# Fitting a minibinder to a Runella nucleotidyltransferase domain

The surface this binder covered was mostly one helix of the target, a polymerase beta nucleotidyltransferase domain-containing protein from Runella. Phenylalanines and leucines formed a greasy patch at the start of that helix, with glutamates farther along and a short strand nearby.

Target sequence: MVSSFAFFDEIKNYLRQQRVTKAALFGSFARGEQHEFSDIDLAIEKEGMTFFELLQMEEDLEKLTQRKIDIVEFSAIKPSIRPYIIKDLIRLV

Starting binder, 67 residues: PSVRELLEEIAAQLRRHGYSVLPVLRIVKKGRRAGDLEGALRRVIDRLYAELPFEIARSIVERAFSQ

Backbone model:
């Protein structure tokens, strides 16, 4: 019903306001396999981001999108699984 | 150091060792909603010892508390 493009734009705008330098969707939304209960999986990169900034960002995005948000940092993606994640990314920032 | 500062340092140490902070973030989010960051800190420390090599978990905890 509500287009996935609609909250993608809201996510993008929020991340730019937070000065995130790199961000992408992955997981079911990136593969087009999402359903009405699918979580939004985001990979992000921001230099110097504190832990509580990351926590606040996840909570803010959950409020904005009304969906569970799972944020990972690009640098924390294990090399063994990185190719499977990266092949289907949809870049937001 | 405050509980908040301890949690920040634990997360910084996890990043330094190449570990994701997501499991810690989930524990802390739940604890903050419950008004219990001290309990969240305890559960984070327990998780480190359960999931990481002992020497790494000990190093992380010792550095956080010696700030």
């Amino acid at each position: 019903m509500v287009s996935s493009f609609a909250f993608f734009d809201e996510i993008k705008n929020y991340l730019r306001q937070q000065r995130v330098t790199k961000a992408a969707l992955f997981g079911s939304f990136a593969r087009g396999e999402q359903h009405e209960f699918s979580d939004i999986d985001l990979a992000i990169e921001k230099e110097g981001m504190t832990f509580f900034e990351l926590l606040q960002m996840e909570e803010d995005l959950e409020k904005l999108t009304q969906r569970k948000i799972d944020i990972v940092e690009f640098s924390a993606i294990k090399p063994s699984i990185r190719p499977y994640i990266i092949k289907d990314l949809i870049r937001l920032v | 150091p405050s509980v908040r500062e301890l949690l920040e340092e634990i997360a910084a140490q996890l990043r330094r060792h190449g570990y994701s902070v997501l499991p810690v973030l989930r524990i802390v989010k739940k604890g903050r909603r419950a008004g219990d960051l001290e309990g969240a800190l305890r559960r984070v420390i327990d998780r480190l010892y359960a999931e990481l090599p002992f020497e790494i978990a000990r190093s992380i905890v010792e550095r956080a508390f010696s700030q």

All the structures and binding effects described here were computed, and none was measured.

The binder met this surface with its first two helices and the loop between them. Each design below put a few swaps into the incumbent, meaning the best binder up to that point, and was compared with it. Swaps were always in the binder, and target residues are identified as such.

## The hydrophobic patch and its rim

Engineered into the starting binder, L22T and L25E greatly loosened predicted binding. Both sat on helix 2, where L22 had only grazed target E58, I71 and V72, while L25 had rested against target F51, L54 and L55. No reliable pose emerged. A carboxylate in that oily pocket was the likeliest culprit, although the two swaps were not separated.

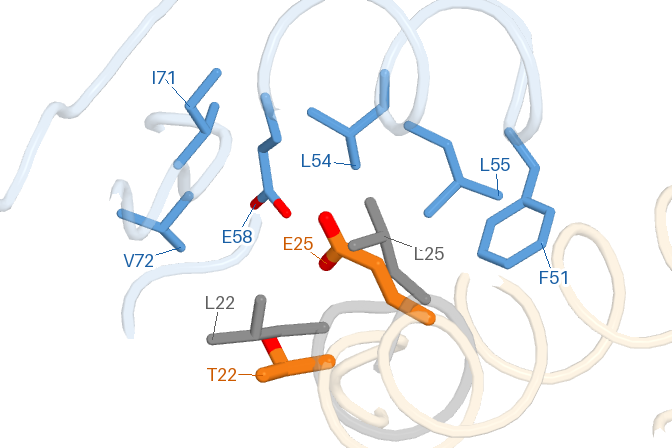
L25E and L22T, with old side chains gray, new ones orange, and target F51, L54, L55, E58, I71 and V72 blue. Only one of the repeated predictions is pictured each time, with dashes for its possible hydrogen bonds; the text counts only contacts that most of the models share.

Under R4K and V24L, the computed affinity hardly moved. On helix 1, lysine lay against target F52 as arginine had, and on helix 2, leucine took over valine's contact with target F51. Binder K29 also reached target L55. Both swaps conserved the local chemistry, and neither was kept at this stage.

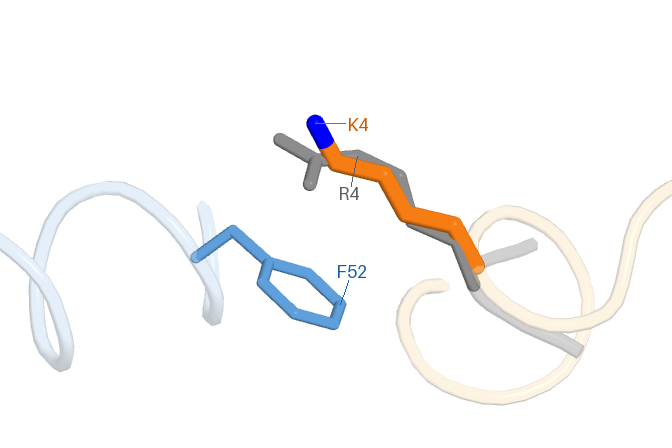
R4K beside target F52.

With A11E and R32K, the prediction was that binding would be compromised. A11, on helix 1, had touched target F51. Glutamate there reached target T50 as well and hydrogen-bonded to the F51 backbone, but binder E8 lost those very contacts, suggesting that the two acids competed for one site. On helix 2, K32 kept the salt bridge to target E59 and added contact with target L55. The starting binder stayed.

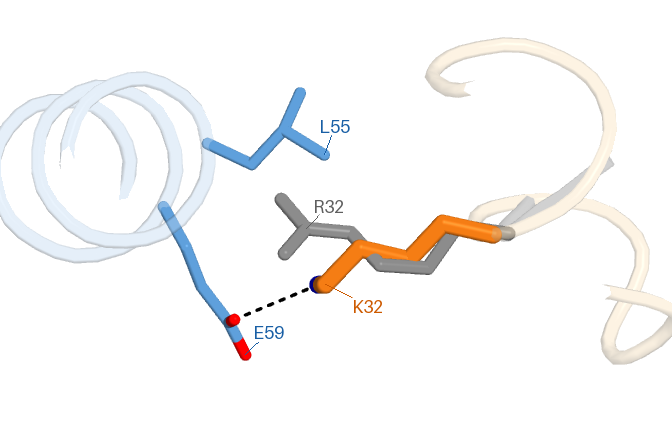
R32K with target L55 and E59.

Introduced together, R15L, K29I, R32G and R33A weakened modelled binding severely. R15, on helix 1, had bonded to the backbone of target M49 and paired with target E73. The other three, on helix 2, had formed salt bridges across target E58, E59 and E62. No convincing complex remained, plausibly because so much positive charge had been taken away from an acidic rim.

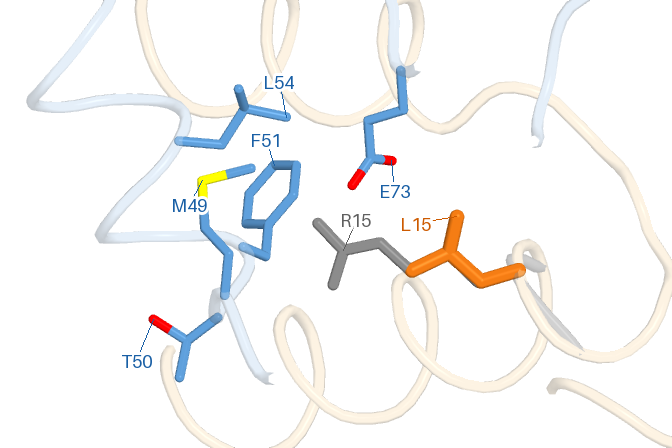
R15L among target M49, T50, F51, L54 and E73.

Under Y19I and L25Y, predicted affinity went down. Loop residue 19 lost its faint touch on target A76. Y25 kept leucine's hydrophobic partners and added a hydrogen bond to target E58, but binder R15 lost target M49, binder R26 lost target D70, and binder V28 lost target L55. The larger ring may have nudged its neighbours out of place, costing more than the new bond earned.

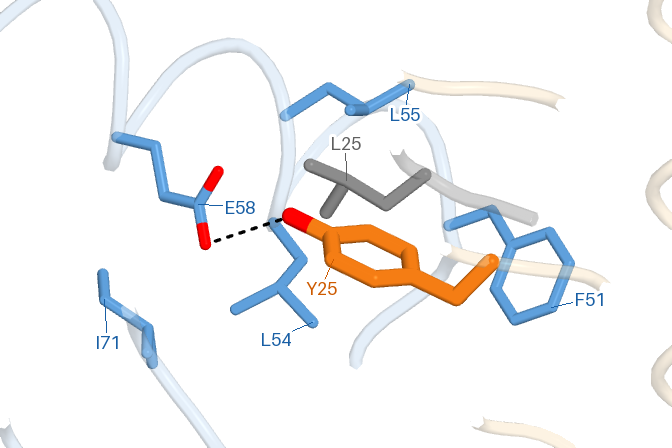
L25Y against target F51, L54, L55, E58 and I71.

## The neighbouring strand and the flanking contacts

With L7F and L22I, binding was expected to improve, and this design became the incumbent. On helix 1, L7 had contacted only target F52, whereas phenylalanine reached F51 too. Isoleucine at 22 settled against target I71, which leucine had merely brushed, and binder R26 gained a salt bridge to target E58. Fuller nonpolar packing was a reasonable explanation, though neither swap could be credited alone.

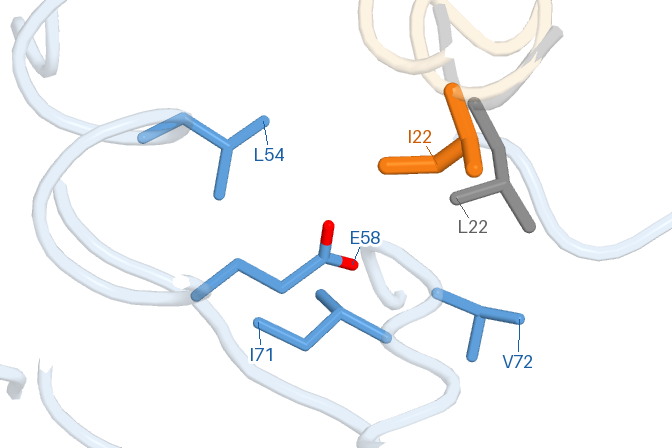
L22I near target L54, E58, I71 and V72.

Built into the new incumbent, R4Y, F7R, R15Q and L25Q sharply loosened predicted binding. R4 had leaned on target F52, F7 and L25 had covered the hydrophobic patch, and R15 had paired with target E73. The variant could not be placed with confidence. Putting polar groups over the patch while removing a charge from its rim probably hurt in both places.

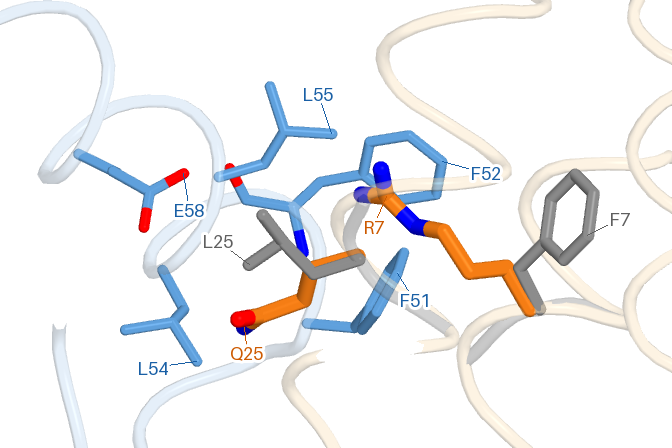
L25Q and F7R over target F51, F52, L54, L55 and E58.

Under E8Q, I22E, K29H and R33A, computed affinity fell a long way. E8 had bonded to the backbone of target F51 and F52, I22 had sat on target I71, and K29 had bridged target E58 and E62. R33 had scarcely reached target E62 in this incumbent. There was no dependable pose to inspect, but making helix 2 less positive seemed a poor match for the acids opposite.

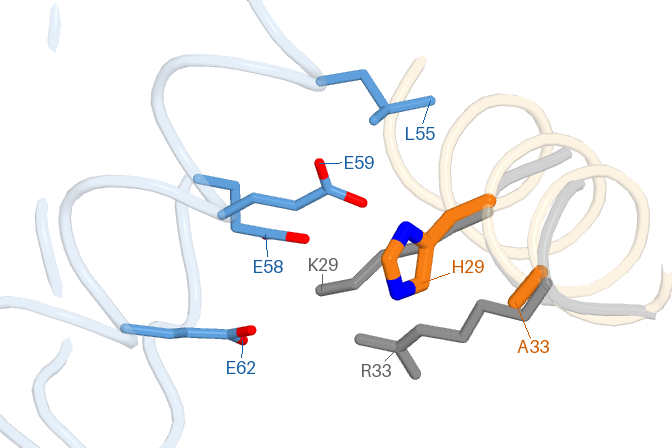
K29H and R33A facing target L55, E58, E59 and E62.

With R4K and I22S, binding was predicted to be essentially untouched, so the incumbent stayed. Lysine again kept the contact with target F52. Serine exchanged packing against target I71 for a hydrogen bond to its backbone, while binder R26 lost its bridge to target E58. The strand apparently accepted either a nonpolar neighbour or a small hydroxyl.

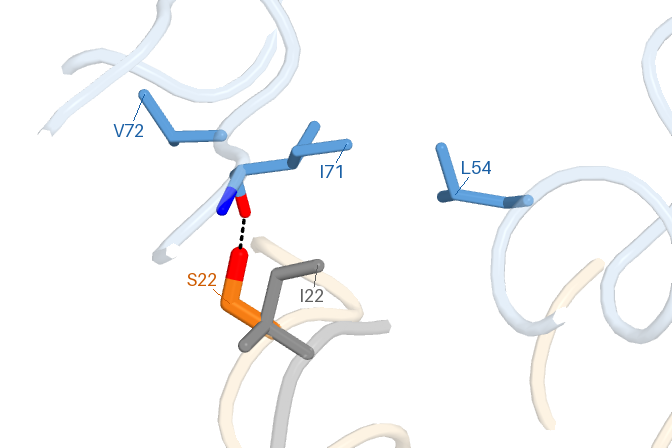
I22S beside target L54, I71 and V72.

## Along the target helix, from its first turn to its acids

Placed in the incumbent, E8L and Y19W made modelled binding far weaker. Y19 had only skimmed target A76, but E8, on helix 1, had lain across target T50, F51 and F52 and bonded to the backbone there. The first turn of a helix exposes NH groups that a carboxylate can cap and leucine cannot. Losing that cap could explain why no trustworthy pose appeared, though the bulky tryptophan might have contributed.

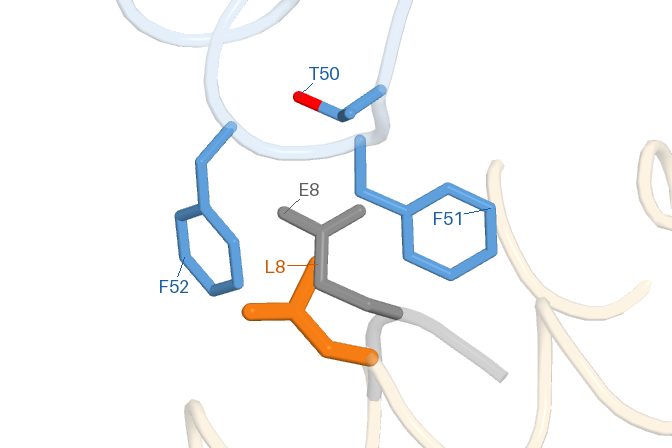
E8L at target T50, F51 and F52.

Under V21Q and L25E, predicted affinity dropped steeply. V21, in the loop, and L25 had both helped enclose target F51, and their polar replacements gave no well-defined complex. Glutamate at 25 had now fared badly alongside two different swaps, which strengthened the inference that burying a charge there was costly.

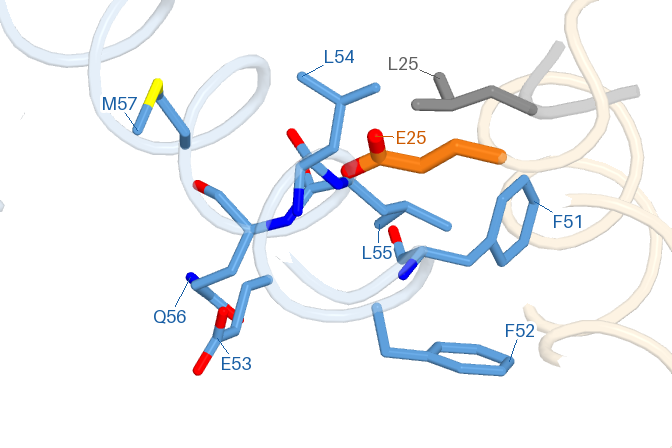
L25E beside the target stretch from F51 to M57.

With E8T and K29V, binding was expected to be badly compromised. E8 had capped the target helix at F51 and F52, and K29 had paired with target E58 and E62 farther along. The new binding mode was uncertain. Threonine was perhaps too short to supply the cap, and valine could form no salt bridge, so both ends of the grip may have suffered.

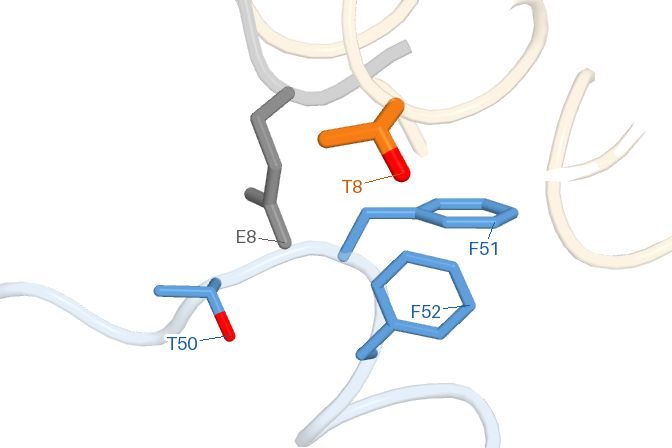
E8T next to target T50, F51 and F52.

Engineered in as a set, R4P, R26A, K29R and R32N greatly loosened computed binding. R4 had touched target F52, and the other three had paired with target E58, E59, E62 and D70. No credible pose was found. Position 29 stayed positive, but the charges lost on either side, or a proline disturbing helix 1, could have accounted for the drop.

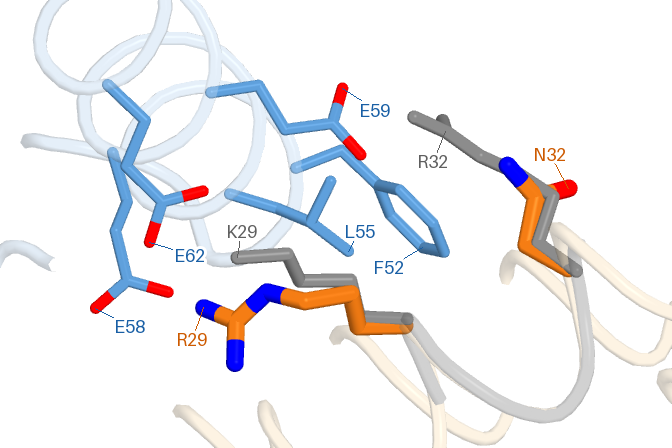
K29R and R32N opposite target F52, L55, E58, E59 and E62.

Under R15D and G18S, modelled affinity moved far downward. Loop residue G18 had been only marginally in contact with target A76, whereas R15 had tied together target M49 and E73. The variant had no clear docking position. Aspartate could not donate arginine's hydrogen bond and would be expected to repel target E73, although losing a flexible glycine might also have strained the loop.

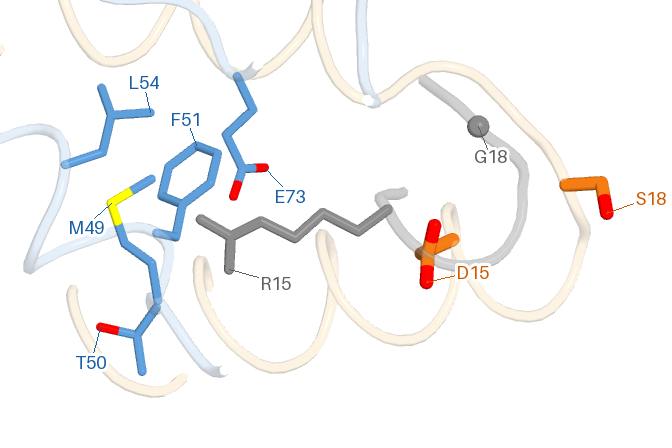
R15D and G18S with target M49, T50, F51, L54 and E73.

## The phenylalanine pair and the edges of the site

With R4K, F7I, I22S and V24L, binding was predicted to improve, and all four were carried into a new incumbent. K4, I7 and L24 kept their predecessors' contacts with target F51 and F52, while S22 traded packing on target I71 for a backbone hydrogen bond. Binder L25 gained contact with target E58, and binder R32 with target L55. Against that, binder E8 no longer pressed on target F52, and binder R26 lost target E58 and sat near the like-charged target K68.

Three of these swaps had looked neutral in earlier pairs, but that did not isolate F7I. A subtly better combined fit was possible, since the contacts offered no clear explanation.

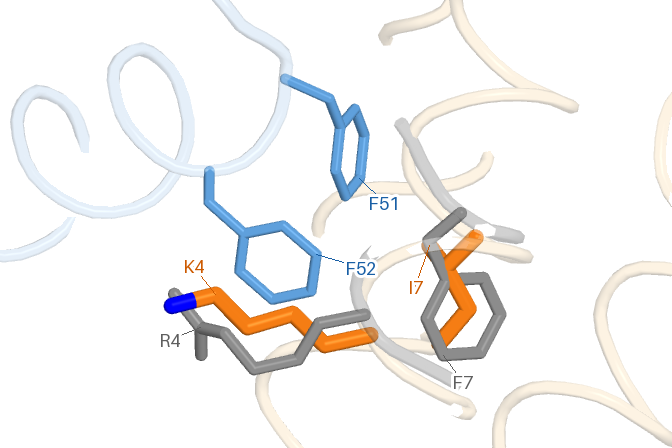
F7I and R4K against target F51 and F52.

Added to this incumbent, K4L, V21A, L25Y and V28N weakened predicted binding drastically. All four original residues had touched target F51, F52 or both, with L25 and V28 also covering target L55. No reliable complex was obtained. Shrinking one side chain, enlarging another and making a third polar probably spoiled the cradle around target F51.

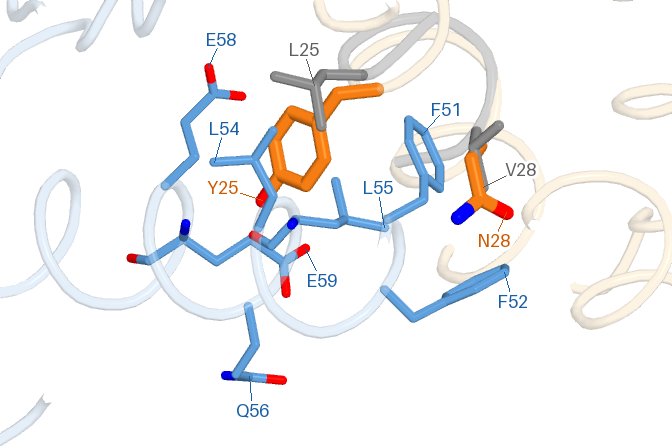
L25Y and V28N over the target helix, including F51, F52, L54 and L55.

Under K4Q, R15A, L25F and R32Y, computed affinity fell sharply, and the binder shifted on the target. Q4 still touched target F52, and F25 still met target F51, L54 and L55. Y32 replaced the salt bridge to target E59 with a hydrogen bond. However, A15 held neither target M49 nor E73, and binder S22 let go of target I71. The missing arginine and the extra bulk at 25 were both plausible causes.

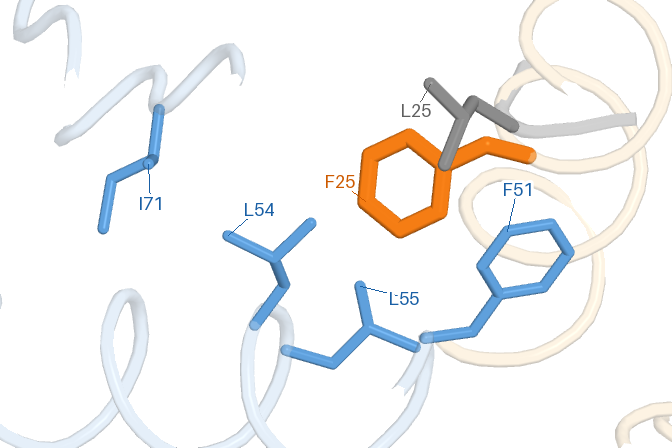
L25F among target F51, L54, L55 and I71.

With Y19N and R32H, binding was expected to stay about the same, and the swaps were not kept. N19 brushed target A76 as lightly as tyrosine had. H32 gave up arginine's packing on target L55 and its salt bridge to target E59 without a lasting replacement, which suggested that those contacts had been worth little.

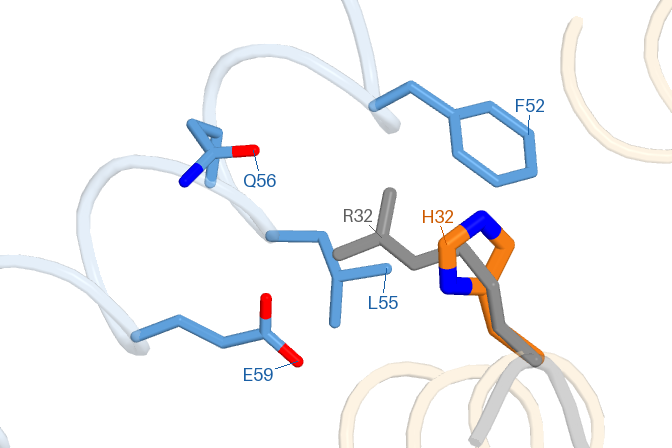
R32H near target F52, L55, Q56 and E59.

Engineered into the incumbent, K4V and Y19I roughly preserved predicted binding and were also left out. Valine lay against target F52 as lysine had, residue 19 remained barely within reach of target A76, and binder E8 regained packing on target F52. Position 4 seemed to supply nonpolar surface without needing its charge.

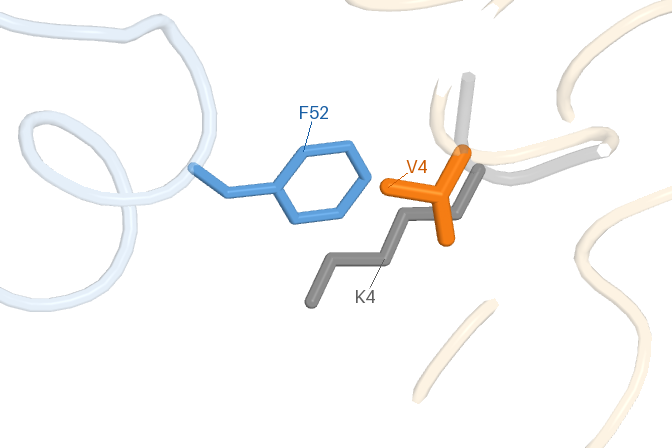
K4V alongside target F52.

## The whole interface

The best design overall came from the R4K, F7I, I22S and V24L set. It differed from the start by R4K, L7I, L22S and V24L, and was predicted to bind far better, with a confidently modelled interface.

Final binder: PSVKELIEEIAAQLRRHGYSVSPLLRIVKKGRRAGDLEGALRRVIDRLYAELPFEIARSIVERAFSQ

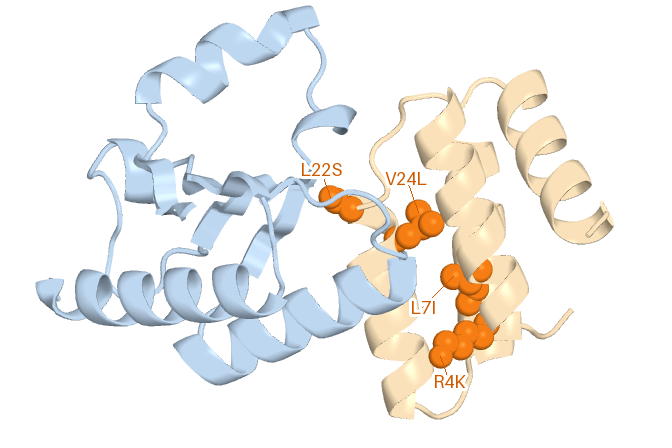
The final complex, with the target pale blue, the binder pale orange, and side chains that differ from the start as orange spheres.

The predictions favoured a snug, mostly aliphatic cradle around target F51, F52, L54 and L55, built from binder I7, A11, V21, L24, L25 and V28. Around it, they favoured glutamate at binder position 8 to cap the target helix, arginine at 15 for target M49 and E73, and lysine at 29 for target E58 and E62. Every design that changed one of those three, or L25, did worse, though always with other swaps present.

The edges were more forgiving. Binder position 4 accepted arginine, lysine or valine, 22 accepted isoleucine or serine against target I71, 19 tolerated asparagine or isoleucine, and 32 tolerated histidine. The predictions argued against polar or aromatic residues at 25, a competing acid at 11, polar groups over the hydrophobic patch, and any wholesale loss of positive charge opposite the target's acidic rim.